Case study: a nanobody on a bacterial DNA breaking-rejoining protein

The target is a DNA breaking-rejoining protein from bacteria, and the sequence used here may be only one domain of it. The binder is a nanobody, a single antibody domain that meets its target mainly through three loops, CDR1, CDR2 and CDR3. Nothing here is measured in a laboratory: the structures are computed, and each effect is called from a structure prediction model's own score for the interface. Residues are numbered sequentially along each chain.

Target sequence: MTRLFLSLVAALLAANTVLADDIRTERVRFHKGASSATVEGRIRGYESVDYLLGAREGQLMNVSMATDNRSNYFNVIAPGKTNEAMFIGSISGNQFEGTLPASGDYKIRVYLMRNAARRDEAAKYRLEMIVN
Starting nanobody: QVQLQESGGGLVQPGGSLRLSCAASGDTSKVLLYGWYRQAPGHQRELVAVKAPFGFTNYTESVKGRFTISRDNARKMVYLQMNSLKPEDTAVYYCNAVARDPFDRPGDYPYYWGQGTQVTVSS

Backbone model:
Amino acid sequence: MTRLFLSLVAALLAANTVLADDIRTERVRFHKGASSATVEGRIRGYESVDYLLGAREGQLMNVSMATDNRSNYFNVIAPGKTNEAMFIGSISGNQFEGTLPASGDYKIRVYLMRNAARRDEAAKYRLEMIVN
Amino acid sequence: QVQLQESGGGLVQPGGSLRLSCAASGDTSKVLLYGWYRQAPGHQRELVAVKAPFGFTNYTESVKGRFTISRDNARKMVYLQMNSLKPEDTAVYYCNAVARDPFDRPGDYPYYWGQGTQVTVSS
Repeated sequence: MTRLFLSLVAALLAANTVLADDIRTERVRFHKGASSATVEGRIRGYESVDYLLGAREGQLMNVSMATDNRSNYFNVIAPGKTNEAMFIGSISGNQFEGTLPASGDYKIRVYLMRNAARRDEAAKYRLEMIVN
Repeated sequence: QVQLQESGGGLVQPGGSLRLSCAASGDTSKVLLYGWYRQAPGHQRELVAVKAPFGFTNYTESVKGRFTISRDNARKMVYLQMNSLKPEDTAVYYCNAVARDPFDRPGDYPYYWGQGTQVTVSS
């Protein structure tokens, strides 16, 4: 009885823990009068970070990343989307430039490719974001 | 499964134009973006163009201003208009589809490929 109860609780906690631990969110704030921000960060394994960047339709966004791990990339996700990327760094590289299609919070999602994540690799990166 | 079939390749003179077509079929509702890649003999397959959601496109530097990727969603067609062709554009061109990962993990998307269509630019 006790072992069966603990197994059920562990399965629920493990599922919730995996979902909760995979993505953290950080708001990007520009200094007064600035149009750019730079963030330095680290991720390991399956960790991802969403950098929230408020912008308006018609603005030009530039995002670039320098990193010490060749499997470290970022995606750009438009306002109102959870996971559907409008830019996929593992396909197009660590440089994005685009005129924005909507106003709201954009997610710049930083991650490691699955094989690197499975090996528990780490990445240190520098992310530069510009909105004009 | 997503199936892709290219057409429109051929022999063309330098400065000429070709339009490649790619018919997509199968479970296309899972596709995030379409692209064109090319591979010349002795070279790795390289990205040429990507058509992403919201009208975003990306091109390799050597084709910017000369090539245009487009999509007809109703007909499930993807096109590559190639203008001002040069001998260095000679390659097999592959249509590509990138589908969403069923577990929503970034950067680990299933890729689907067509069989390729030969483009030859020679004087």

The site on the target is mixed in character. Met86, Ile88, Ile91 and Phe96 offer a greasy surface, Asn75, Asn83 and Ser92 offer polar groups, and Glu84, Arg109 and Arg114 carry charge. In the starting model, CDR2 lies over Met86, Phe96 and their neighbours, CDR1 reaches Ile88 and Ile91, and CDR3 runs from Asn75 and Asn83 towards Arg114. Each mutant below is compared with the reference, the best design up to that point.

The first mutant combines three substitutions: Leu32 to Ile in CDR1, with Asp104 to Leu and Asp108 to Glu in CDR3. The interface with the target after this combination is plausibly much less stable, and the reference stays. In the reference, Leu32 only grazes target Glu84 and Ile88, Asp104 hydrogen-bonds to target Asn83, and Asp108 forms a salt bridge with target Arg114. The mutant's placement is too uncertain for its new contacts to be read. Leu104 has no polar side chain to offer Asn83, which may contribute, but the three effects cannot be separated.

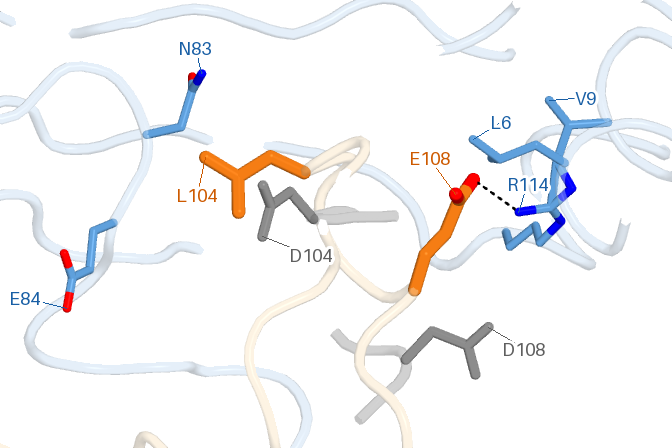
Asp104 to Leu and Asp108 to Glu, with the old side chains in gray, the new ones in orange and target residues including Asn83 and Arg114 in blue. In every panel, a dashed line is a polar contact in that particular model; the text counts only contacts that most of the models share.

The next mutant carries Leu32 to Trp, Pro106 to Phe and Gly107 to Asp. It would seem that this set leaves affinity for the target much lower, so the reference is kept. Pro106 rests against target Arg109 and Tyr111, while Gly107 lightly touches target Ser90, Tyr111 and Met113. The model again gives no dependable arrangement for the replacements. All three are larger than the residues they replace, and crowding is a possible cause.

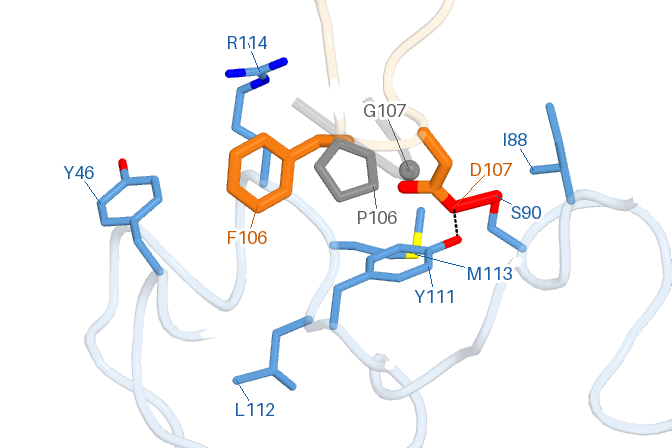
Pro106 to Phe and Gly107 to Asp, near target Ser90, Tyr111 and Met113.

Pro106 to Phe returns in a third mutant, now with Asp108 to Ala and Tyr111 to Leu. With these substitutions in place, the target is predicted to be engaged worse than by the reference, which is retained. Binder Tyr111 sits against target Ile91, and Asp108 pairs with target Arg114. No trustworthy contacts can be given for the mutant. Ala108 has no charge to set against Arg114, a likely loss, though its share of the effect is unknown.

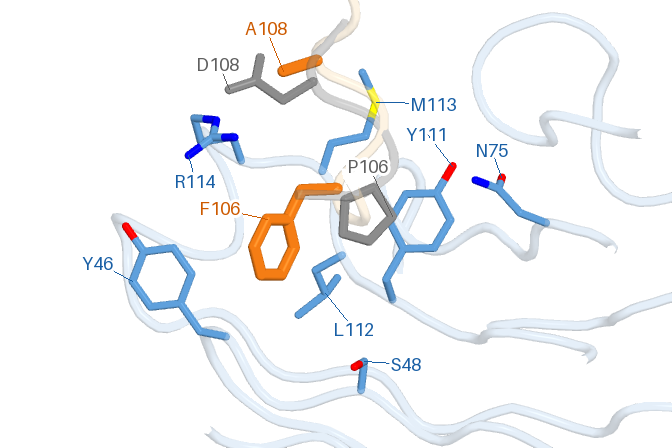
Pro106 to Phe and Asp108 to Ala, near target Tyr111 and Arg114.

A single substitution in CDR2 follows, Asn58 to Ile. The interface with the target after this change is plausibly much less stable, and the reference stands. Asn58 lies against target Ser92, a small polar residue. The mutant's pose is not reliable enough to show where Ile58 goes, but a greasy side chain is probably a poor partner for that serine.

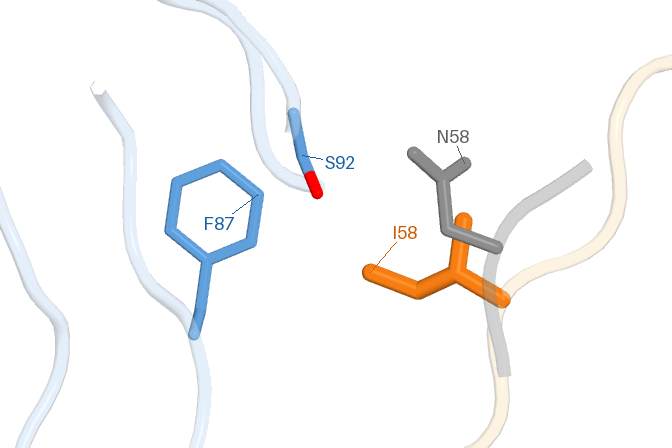
Asn58 to Ile, near target Phe87 and Ser92.

Also in CDR2, Phe56 to Val is tested alone. It would seem that Phe56 to Val leaves affinity for the target much lower, and it is not carried forward. The phenylalanine covers target Met86, Phe96, Gly98, Thr99 and Pro101. The model does not place the mutant with confidence. Valine is smaller and lacks the aromatic ring, so it probably cannot cover the same surface.

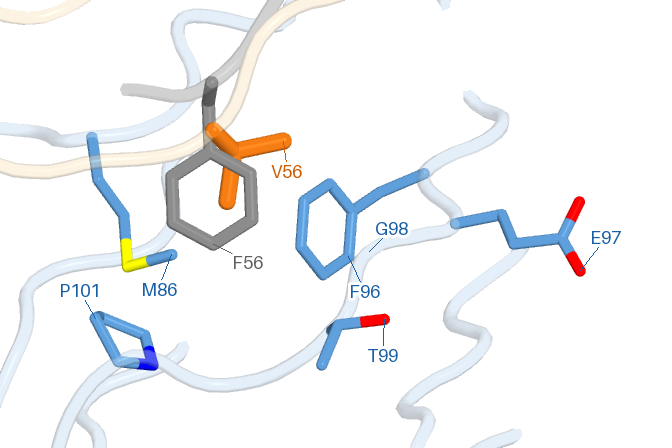
Phe56 to Val, near target Met86, Phe96, Thr99 and Pro101.

Nearby, Phe54 to Tyr adds one hydroxyl group to an aromatic ring. With Tyr54 in place, the target is predicted to be engaged better than by the reference, and this mutant becomes the new reference. The phenylalanine touches target Ala78, Met86 and Pro101, and the tyrosine touches the same three. The aromatic contact is therefore kept, but the contacts do not show where the gain comes from.

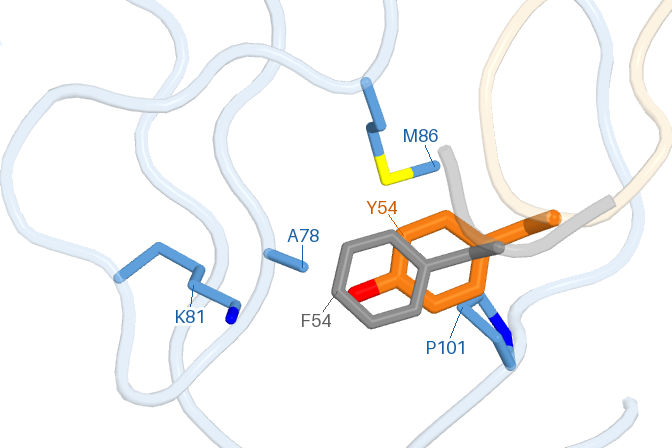
Phe54 to Tyr, near target Ala78, Lys81, Met86 and Pro101.

In CDR3, Tyr109 to Asp is made alone. The interface with the target after this substitution is plausibly much less stable, and the Tyr54 design remains the reference. Tyr109 hydrogen-bonds to target Asn75 and lies on target Ile88. Asp109 has no lasting contact, and the whole pose shifts: Pro106 leaves target Arg109 and Asp108 loses its salt bridge with target Arg114, while Leu32 gains Ile88 and Pro53 gains Glu84. A short, charged side chain is probably a poor substitute for an aromatic one beside Ile88.

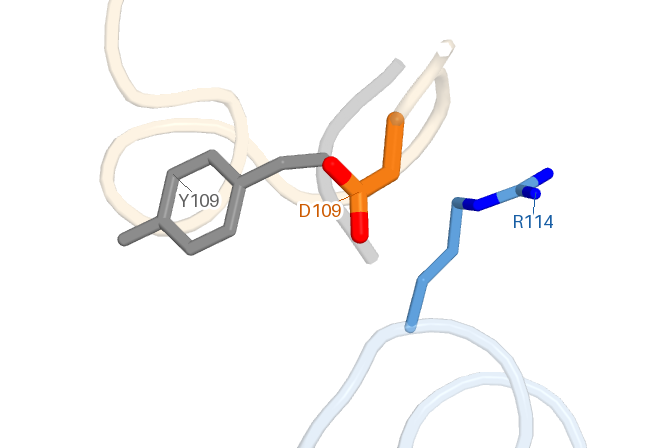
Tyr109 to Asp, with the old binder laid onto the new pose and target Arg114 drawn.

In CDR1, Leu33 to Gly removes a whole side chain. It would seem that Leu33 to Gly leaves affinity for the target much lower, and the reference is unchanged. Leu33 rests on target Ile91. The mutant has no dependable pose, but glycine has no side chain with which to cover that isoleucine, which probably explains much of the loss.

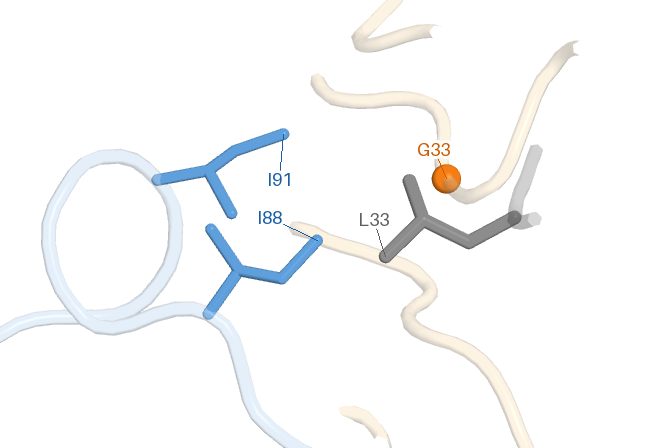
Leu33 to Gly, near target Ile88 and Ile91.

Arg105 to Tyr is next, in the middle of CDR3. With Tyr105 in place, the target is predicted to be engaged better than by the reference, and the mutant takes its place. Arg105 has no lasting contact in the reference, and in the starting model it sits close to target Arg114, which has the same charge. Tyr105 lies against target Tyr46 and Arg114 and hydrogen-bonds to the backbone of target Leu112, although Pro106 loses its contact with target Arg109. Replacing an idle positive charge with an aromatic residue that finds partners is the likely benefit.

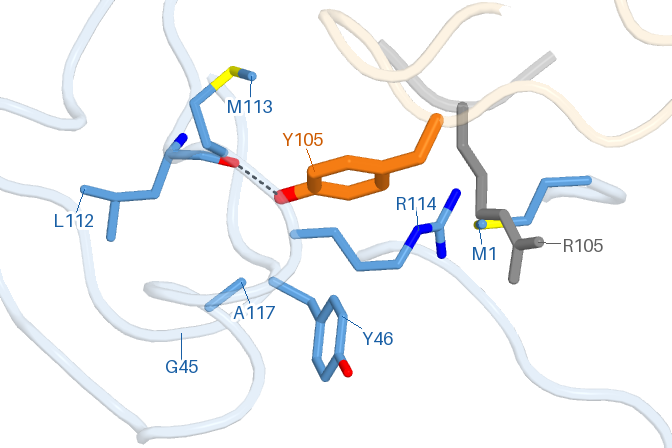
Arg105 to Tyr, near target Tyr46, Leu112 and Arg114.

Another mutant joins Pro53 to Asp, Asp108 to Tyr and Tyr111 to Met. The interface with the target after this combination is plausibly less stable, and the Tyr105 design stays as the reference. Pro53 leaves target Met86, and Asp53 lies near the like-charged Glu84. Tyr108 still touches target Arg114 but without the salt bridge or the hydrogen bond to its backbone, and Met111 loses target Ile91. Leu33 moves from Ile91 to Ile88, Phe56 gives up Met86 and Gly98, and Tyr54 gains a hydrogen bond to target Lys81. The lost charge pairing probably matters, though no substitution can be singled out.

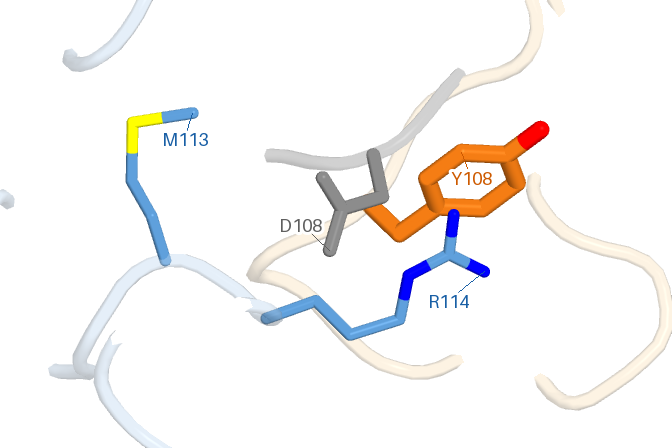
Asp108 to Tyr, near target Met113 and Arg114.

Pro106 to Asn, Asp108 to Ala and Tyr111 to Arg are then made together. It would seem that this trio leaves affinity for the target much lower, so it is set aside. Asn106 touches target Tyr46 instead of target Tyr111, Ala108 keeps only a plain contact with target Arg114, and Arg111 still reaches target Ile91. Leu32 gains Ile88, but Tyr105 loses all its contacts with Tyr46, Leu112 and Arg114. The loss of Asp108's negative charge is again a plausible factor among several.

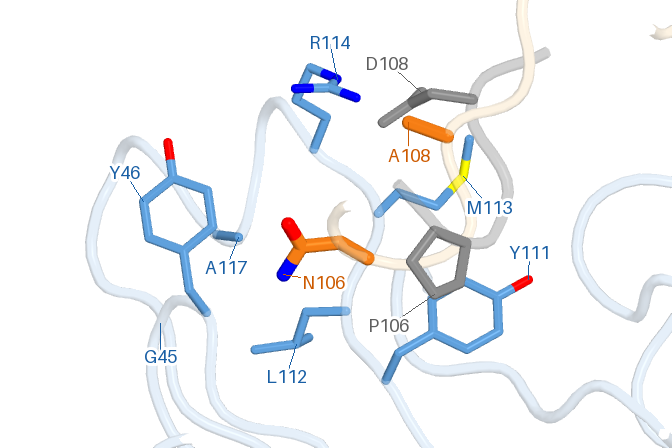
Pro106 to Asn and Asp108 to Ala, near target Tyr46, Tyr111 and Arg114.

The following mutant has Pro53 to Lys, Phe56 to Ser and Tyr109 to Ile. With these in place, the target is predicted to be engaged much worse than by the reference, which is kept. Pro53 touches target Met86, Phe56 covers Met86, Phe96, Gly98 and Thr99, and Tyr109 binds Asn75 and Ile88. The new pose cannot be trusted. Two aromatic rings disappear at once, which is probably costly, but the blame cannot be divided.

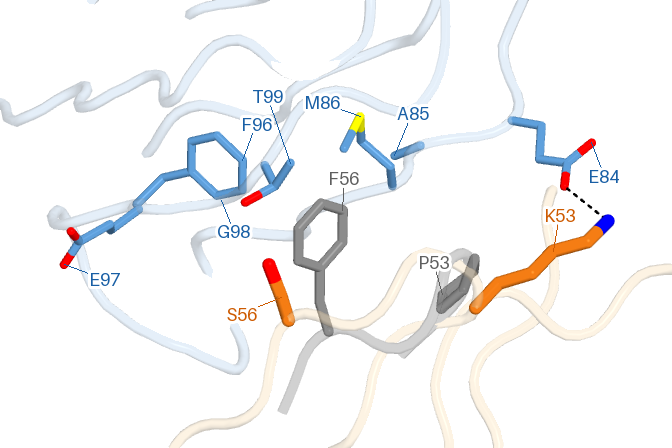
Pro53 to Lys and Phe56 to Ser, near target Glu84, Met86, Phe96 and Thr99.

Pro53 to Phe, Tyr105 to His and Pro106 to Thr form another triple mutant. The interface with the target after these changes is plausibly much less stable, and the reference holds. Before them, Tyr105 meets target Tyr46, Arg114 and the backbone of Leu112, and Pro106 meets target Tyr111. The model offers no firm picture of the replacements. Histidine is smaller than tyrosine and may fill the space less well, but its own effect is not isolated.

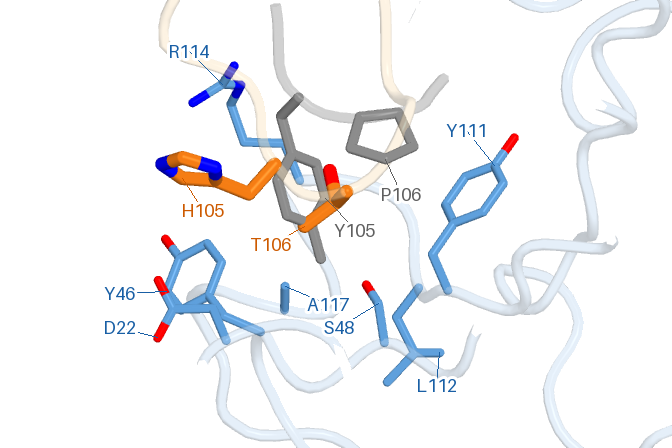
Tyr105 to His and Pro106 to Thr, near target Tyr46, Tyr111, Leu112 and Arg114.

Asp104 to Ser, Asp108 to Gly and Tyr109 to Phe come together next. It would seem that this combination leaves affinity for the target much lower, and it is not adopted. Residue 104 has no lasting contact before or after. Gly108 merely brushes target Arg114, without the salt bridge or hydrogen bond, and Phe109 keeps Ile88 but loses the hydrogen bond to Asn75. New contacts from Leu33 to Ile88 and from Pro106 to target Arg109 do not make up for this. The lost polar and charged partners are the likeliest reason.

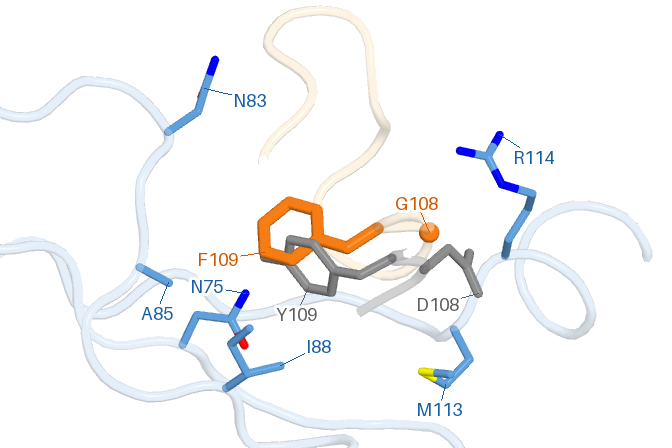
Asp108 to Gly and Tyr109 to Phe, near target Asn75, Ile88 and Arg114.

The last mutant changes Arg100 to Asn, Phe103 to Arg and Pro110 to Val. With all three in place, the target is predicted to be engaged better than by the reference, and this design replaces it. Arg100 gives up a salt bridge with target Glu84, and Asn100 finds no lasting partner. Arg103 comes near the like-charged Arg114, and residue 110 touches nothing steadily before or after. Pro106 regains target Arg109. These contacts do not explain the improvement, and no one substitution can claim it.

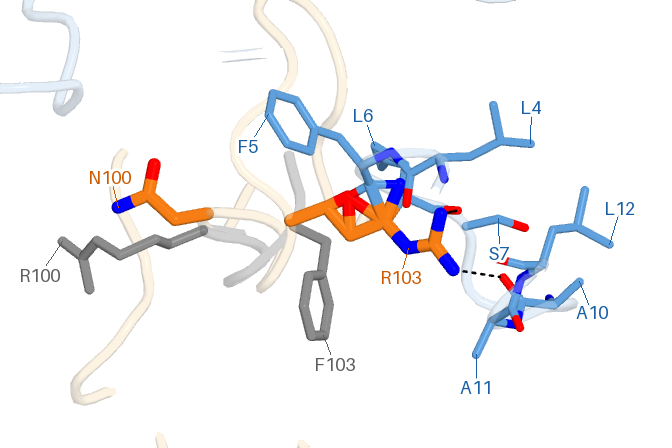
Arg100 to Asn and Phe103 to Arg, near target Leu4, Phe5, Leu6 and Leu12.

This last mutant is the best design overall, and it is predicted to be far better than the start. It carries Tyr54, Tyr105, Asn100, Arg103 and Val110.

Best design: QVQLQESGGGLVQPGGSLRLSCAASGDTSKVLLYGWYRQAPGHQRELVAVKAPYGFTNYTESVKGRFTISRDNARKMVYLQMNSLKPEDTAVYYCNAVANDPRDYPGDYVYYWGQGTQVTVSS

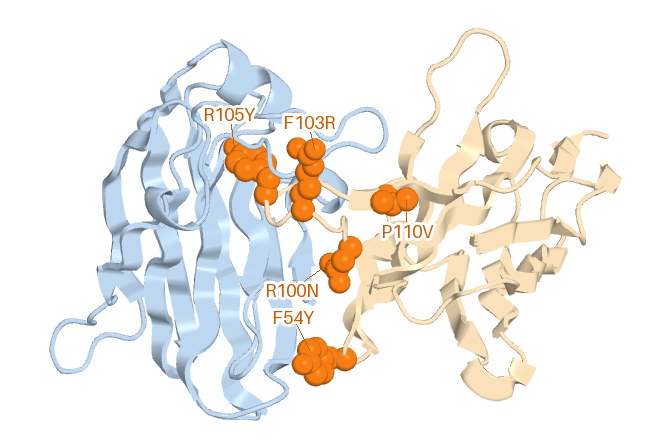
The whole complex, with the target in pale blue, the binder in pale orange and the side chains that differ from the start as orange spheres.

Taken together, the predictions favor a binder that matches each part of this site with its own chemistry. The surface around target Met86, Phe96, Gly98 and Thr99 wants a large aromatic residue at position 56, since valine alone is costly there. Position 54 also suits an aromatic residue, with tyrosine preferred to phenylalanine. Target Ile91 wants a greasy side chain at position 33, not glycine. Ser92 wants the polar Asn58, which hydrogen-bonds to it in the best model, and not isoleucine. Beside Asn75 and Ile88, Tyr109 offers both a ring and a hydrogen bond; aspartate fails there alone, while isoleucine and phenylalanine fail only in company.

Target Arg114 appears to want Asp108. Glutamate, alanine, tyrosine and glycine all accompany losses, but always with other changes, so the case is strong without being proven. Tyrosine at 105 is favored over arginine. A positive charge near Arg114 is still not always harmful, because Arg103 belongs to an improved design. Pro53, Pro106 and Tyr111 are best left alone for now: every mutant that changes them is predicted to be worse, though none tests them singly.